Student: The target is S-adenosylmethionine decarboxylase proenzyme from Salibacterium: MEYTTEGTHDIADFWGCSFSLLNDEHQLTTYIKEAAAKAGADVLSVQSHHFDPQGVTVLAMLSESHMSIHTYPEKGFCGIDCYTCGASIDSGAAVAHLKACLAPSGIQRRLLNRGTGDIVESEGVS

The starting antibody Fv, numbered sequentially along each chain, is: VH: EVQLVESGGGVVQPGRSLRLSCAASEFDFEDSQMHWVRQAPGKGLEWVALIGGTEGAKYYADSVKGRFTISRDNSKNTLYLQMNSLRAEDTAVYYCARRVVVIGEDVINYLVWGQGTTVTVSS VL: EIVMTQSPAFMSATPGDKVNISCKASQDIKFLVNWYQQKPGEAAIFIIQEATKLHPGISPRFSGSGYGTDFTLTINNIESEDAAYYFCLQYYDQVYTFGGGTKVEIK

In silico complex, binder last:
Amino acid sequence: MEYTTEGTHDIADFWGCSFSLLNDEHQLTTYIKEAAAKAGADVLSVQSHHFDPQGVTVLAMLSESHMSIHTYPEKGFCGIDCYTCGASIDSGAAVAHLKACLAPSGIQRRLLNRGTGDIVESEGVS
Amino acid sequence: EVQLVESGGGVVQPGRSLRLSCAASEFDFEDSQMHWVRQAPGKGLEWVALIGGTEGAKYYADSVKGRFTISRDNSKNTLYLQMNSLRAEDTAVYYCARRVVVIGEDVINYLVWGQGTTVTVSS
Amino acid sequence: EIVMTQSPAFMSATPGDKVNISCKASQDIKFLVNWYQQKPGEAAIFIIQEATKLHPGISPRFSGSGYGTDFTLTINNIESEDAAYYFCLQYYDQVYTFGGGTKVEIK
């Protein structure tokens, strides 16, 4: 069995989410755990923080990398990233779950392939 | 320029069902958060429901929860409202609306609506 | 649901008047209030964002103020074309709610 350095980095910006959802540390932690499960990823640990006066960061350590969300409730914005190294991990399913949960009005998403000698953007993700 | 066109309104008896449609154009419907808003004759606006982009989360006003279902067909750029167990108080003009988010120095966030379709619930 | 209590329900104004419309939320909603104008027979249009920010293309005679629970829409030097229903809308929560509306007539 050979190990590779290949990985997929799925990054997404969500706009137009509600203040109440983006400021709910407990609910966001639940959503990210569900998203990881939808991707087929094992969650090893989760760390989260609620900022004063608002804003949440959730970091999920996965068996083969991480997933995170950072929120700006006052802007209706959150930044999401999912870095995975396993061929069986579907980061698109994780992002789709978070999209279903957070009901954004606008999304920017990029899928990057890493560890092959260059960082290469995949086409046609949404 | 008209971006949202509602249809399916009419006169129905209490307890019956009706399905409203909203044809969308000139924007990326699949990624847009869509809403239904209604206005009873001589009354103010009442928010009814929303659905997130693609097949996202659905939220309903308490007044319609359990009776109305919001849905979308992205292949047809169409928003739906299935209205079951209609009551006289559901009589209103029903507006389809989309949430516009404009990203710049400030983030601008508002609803834009169509012209509406009239639903009358009476004997 | 967050209740938005809007007052007055009705007012009559004379051209040139300054008009204030109040909207009060049942809980702290920060600045997450928009204001809409609905002229007879028309769809509502957006006039104020985030309690205070005038939408581009809207007359600077309109202004908004407030934070937390108390919000005000102000119309300075009111004109005949301003006769309309005015509504506040909270979008703090996923379930939106409108104020009851204020009908403004011009003599």

Tutor: All structures and changes in binding here are computed, and none has been confirmed by measurement.

Student: What does VL F31Y do?

Tutor: Computed binding goes down sharply. In CDR-L1, F31 packs against target E74, but with tyrosine no reliable pose emerges. The added hydroxyl may be hard to accommodate there.

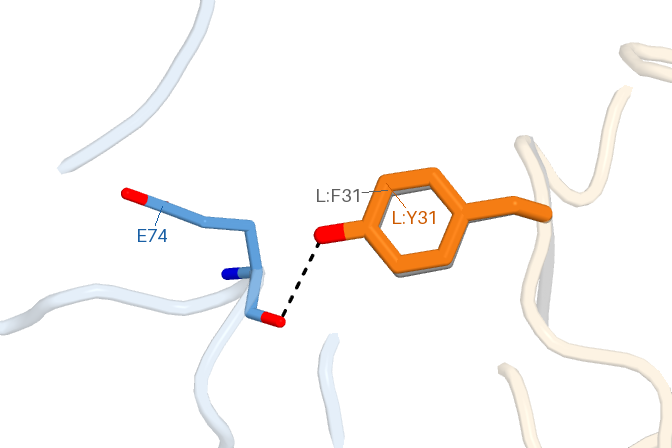
VL F31Y near target E74, with the old side chain gray, the new one orange and target residues blue. Throughout, dashed lines are the polar contacts of just the one model drawn; the text goes by what most predictions agree on, which may be fewer bonds.

Student: And VH N109Q, in CDR-H3?

Tutor: It ranks higher and becomes the running best. Asparagine makes no lasting target contact, whereas glutamine, one methylene longer, reaches the backbone of target K75 with a hydrogen bond. VH R99 stops packing on target G16, but backbone hydrogen bonds appear from VH D31 to target G106, and from VH Q33 and R99 to target S105.

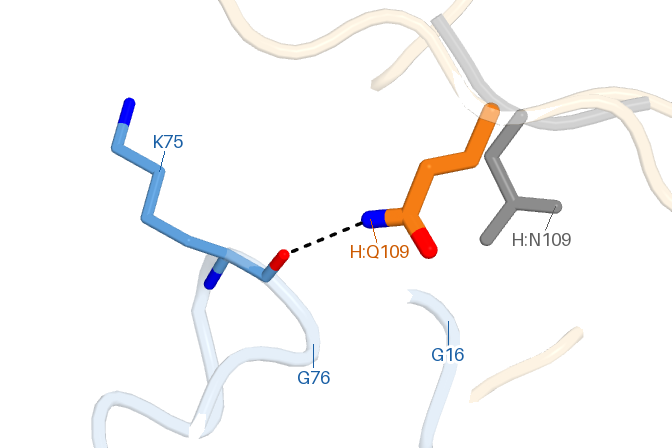
VH N109Q with target G16, K75 and G76.

Student: What about VL F31Y on this new background?

Tutor: Predicted binding is again much weaker. The phenylalanine's packing on target E74 gives way to an uncertain pose, so VH Q109 does not make the hydroxyl acceptable.

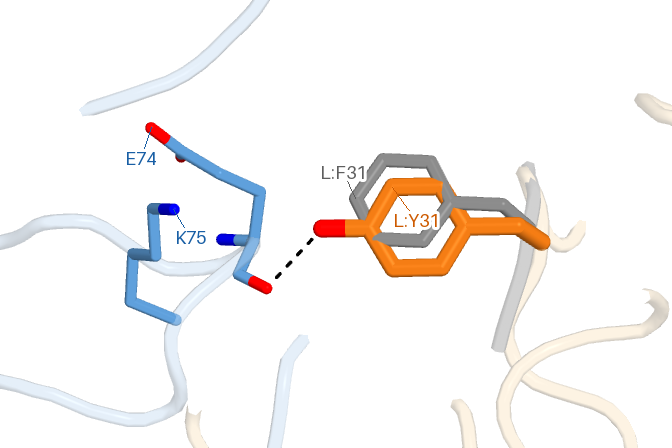
VL F31Y with target E74 and K75.

Student: How does VL Y92W fare?

Tutor: It underperforms badly in silico. Y92, in CDR-L3, packs on target F19 and S20 and forms backbone-to-backbone hydrogen bonds with both. Tryptophan yields no dependable pose, perhaps because its larger ring fits that surface differently.

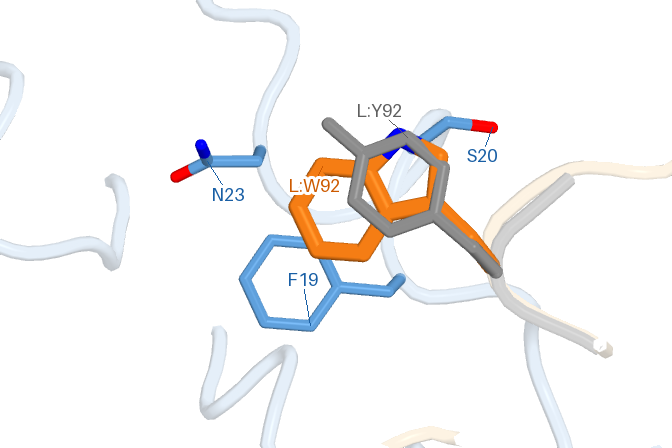
VL Y92W laid onto the earlier design's pose, with target F19, S20 and N23.

Student: What happens with VH A57S, in CDR-H2?

Tutor: This candidate ranks far lower. Serine keeps alanine's backbone hydrogen bond with target A100 and adds another bond to that residue's backbone. The contacts do not explain the drop, but an extra hydrogen bond is evidently no guarantee.

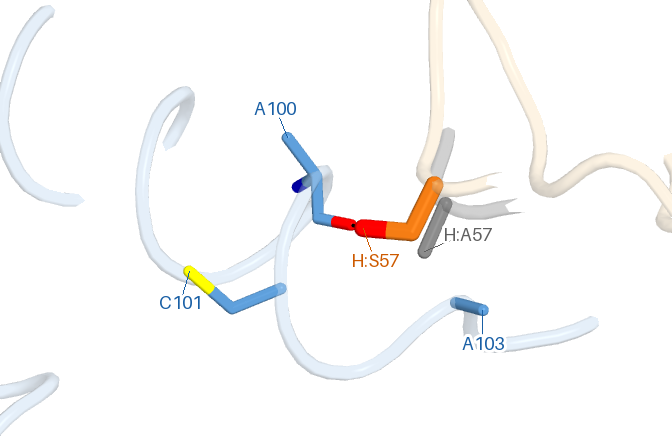
VH A57S with target A100, C101 and A103.

Student: And VL Y92T?

Tutor: Computed binding falls steeply, with no settled pose. Threonine has a hydroxyl too, but its short, branched side chain probably cannot replace the ring lying against target F19 and S20.

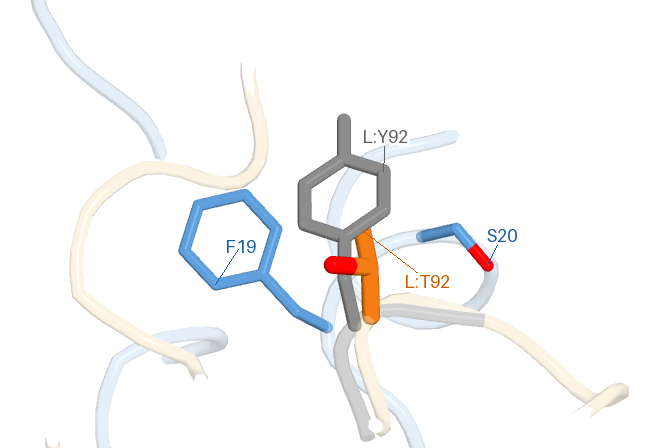
VL Y92T superposed on the earlier design's pose, with target F19 and S20.

Student: What does VL L32R do in CDR-L1?

Tutor: Predicted binding is far weaker. Leucine packs against target F19, while the arginine variant cannot be placed with confidence. A long, charged side chain is plausibly a poor replacement in this hydrophobic contact.

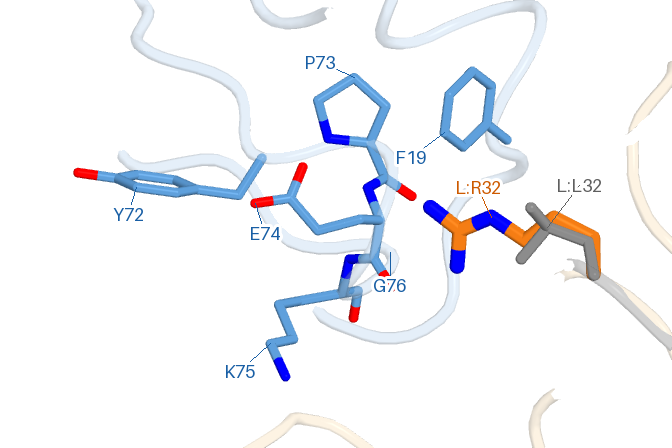
VL L32R laid onto the earlier design's pose, with target F19 and Y72 through G76.

Student: How about VL Y96L, in CDR-L3?

Tutor: It outperforms the running best in silico and takes its place. Neither tyrosine nor leucine touches the target consistently, but VH V107 gains packing on target K75. The effect may be indirect, with the smaller side chain letting CDR-H3 settle differently.

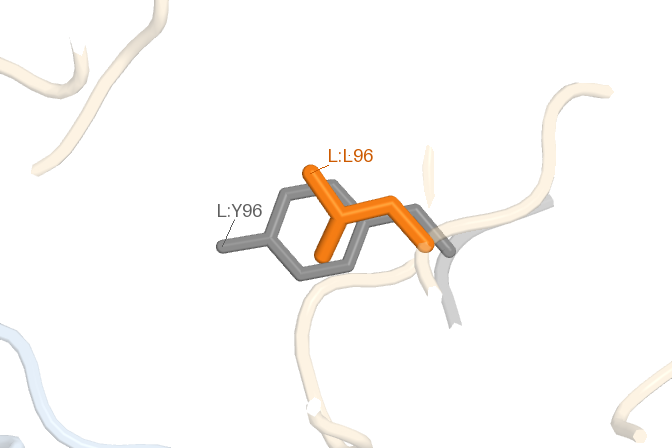
VL Y96L, with no target residue near enough to be drawn.

Student: And VH T54Q, in CDR-H2?

Tutor: Computed binding is about level, so threonine stays. Both side chains hydrogen-bond to target K99, and glutamine's additional packing on that lysine brings no evident benefit.

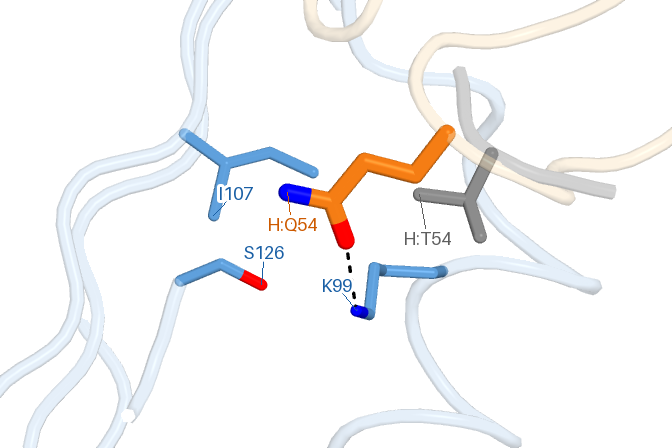
VH T54Q with target K99, I107 and S126.

Student: What comes of VH Q33F?

Tutor: It ranks much lower. In CDR-H1, Q33 hydrogen-bonds to the backbone of target A103, packs on target S105 and makes a backbone hydrogen bond there. Phenylalanine gives no trustworthy pose, probably because its bulky ring cannot stand in for the polar amide.

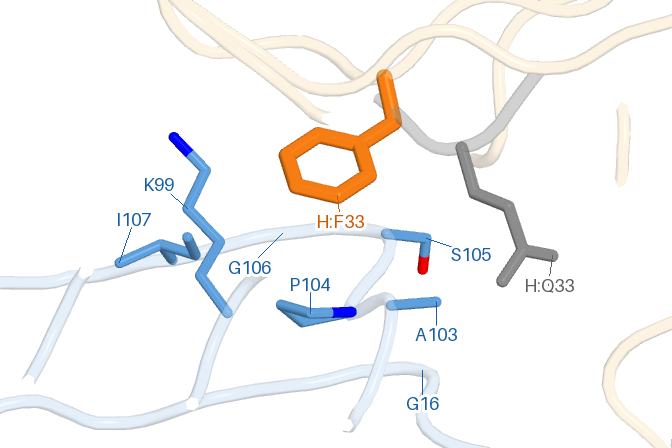
VH Q33F with target G16, K99 and A103 through I107.

Student: What about VH V107Y, in CDR-H3?

Tutor: Computed binding goes down. Valine packs on target W15 and K75. Tyrosine keeps W15 and hydrogen-bonds to the backbone of target G16, but loses K75. The backbone bonds from VH D31, Q33 and R99 to target G106 and S105 also vanish, suggesting that the larger ring shifts the fit.

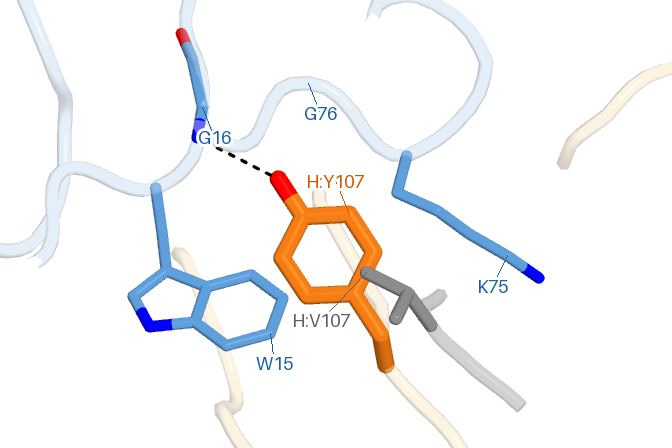
VH V107Y with target W15, G16, K75 and G76.

Student: And its neighbor, with VH D106H?

Tutor: The ranking hardly moves, and aspartate stays. Its salt bridge with target K75 disappears, and histidine makes no stable contact instead. That charge pair seems to contribute little.

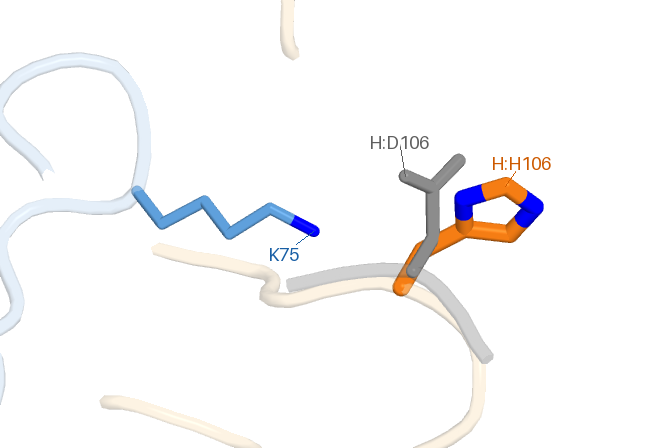
VH D106H with target K75.

Student: How does VH Q33W fare?

Tutor: Predicted binding is much weaker. Glutamine's contacts with target A103 and S105 are gone, and the antibody adopts a different pose, with tryptophan against target A39, G40 and D90. As with phenylalanine, an aromatic ring appears unsuited to the original site.

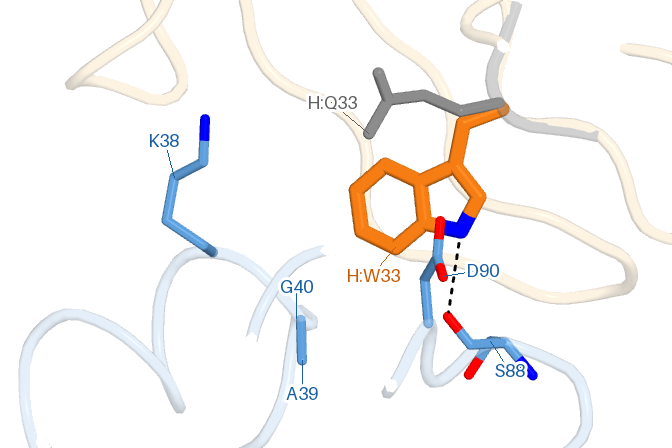
VH Q33W, with the old binder laid onto the new pose, beside target K38, A39, G40, S88 and D90.

Student: What does VL Y92N do?

Tutor: It underperforms by a wide margin in silico, and the pose on target F19 and S20 is no longer dependable. Tryptophan, threonine and asparagine all have the backbone atoms for those hydrogen bonds, so tyrosine's particular shape probably holds the arrangement together.

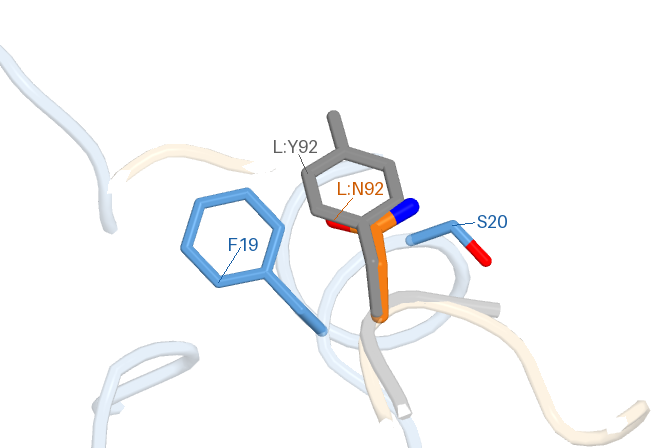
VL Y92N with target F19 and S20.

Student: And VL E50S, in CDR-L2?

Tutor: Predicted binding is essentially unchanged, so glutamate remains. It only grazes target E74, and serine makes no persistent contact, so there seems little to gain or lose.

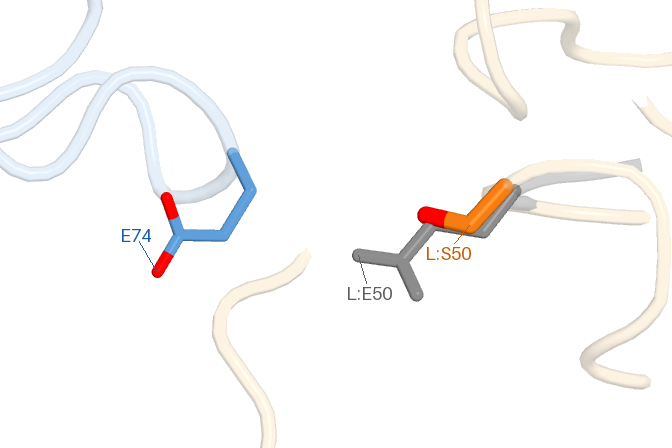
VL E50S with target E74.

Student: What happens with VH R99F, in CDR-H3?

Tutor: Computed binding goes up, making this the running best. Phenylalanine keeps arginine's packing and backbone hydrogen bond at target S105, and adds packing on target G16. Glycine leaves its backbone exposed, which may suit a flat ring. VH Q33 also gains a hydrogen bond to that glycine's backbone, while VH T54 loses its bond to target K99.

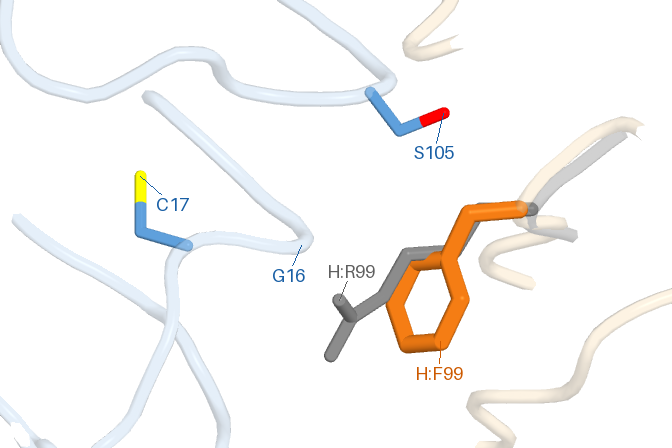
VH R99F with target G16, C17 and S105.

Student: Which candidate is best overall?

Tutor: The one carrying VH N109Q + VL Y96L + VH R99F. It ranks far higher than the start, and its interface is predicted with confidence: VH: EVQLVESGGGVVQPGRSLRLSCAASEFDFEDSQMHWVRQAPGKGLEWVALIGGTEGAKYYADSVKGRFTISRDNSKNTLYLQMNSLRAEDTAVYYCARFVVVIGEDVIQYLVWGQGTTVTVSS VL: EIVMTQSPAFMSATPGDKVNISCKASQDIKFLVNWYQQKPGEAAIFIIQEATKLHPGISPRFSGSGYGTDFTLTINNIESEDAAYYFCLQYYDQVLTFGGGTKVEIK

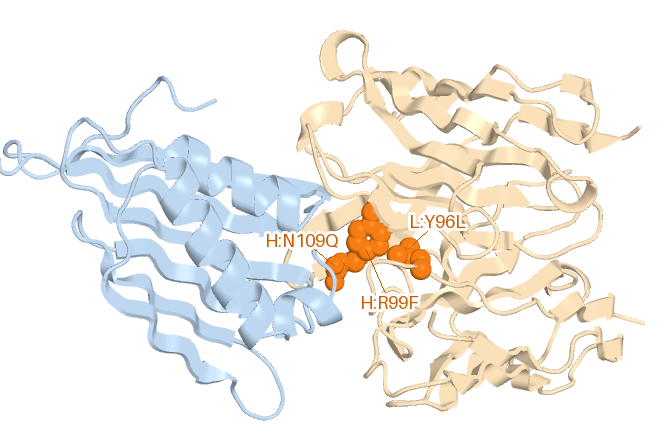
The whole final complex, with the target pale blue, the binder pale orange and side chains that differ from the start as orange spheres.

Student: So what does this target want from a binder?

Tutor: Around target F19, S20 and E74, the predictions favor tyrosine at VL 92, leucine at VL 32 and phenylalanine at VL 31. VL D93 and Q94 also hydrogen-bond to S20, though no substitution tests them.

Around target G16 and A103 to S105, they favor glutamine's amide at VH 33 and a phenyl ring at VH 99, with alanine at VH 57 beside target A100. Target W15 is covered by the aliphatic VH V101, I103 and V107, while glutamine at VH 109 reaches the backbone of target K75. Leucine is preferred at VL 96, apparently indirectly.

The final model has salt bridges from VH D31 to target K99, and from VH D106 and VL E50 to target K75. However, VH 106, VL 50 and VH 54 each tolerated a substitution in earlier candidates.

The predictions argue against aromatics at VH 33, tyrosine at VH 107, arginine at VL 32, any of the tried replacements for VL Y92, and even one added hydroxyl at VL 31 or VH 57.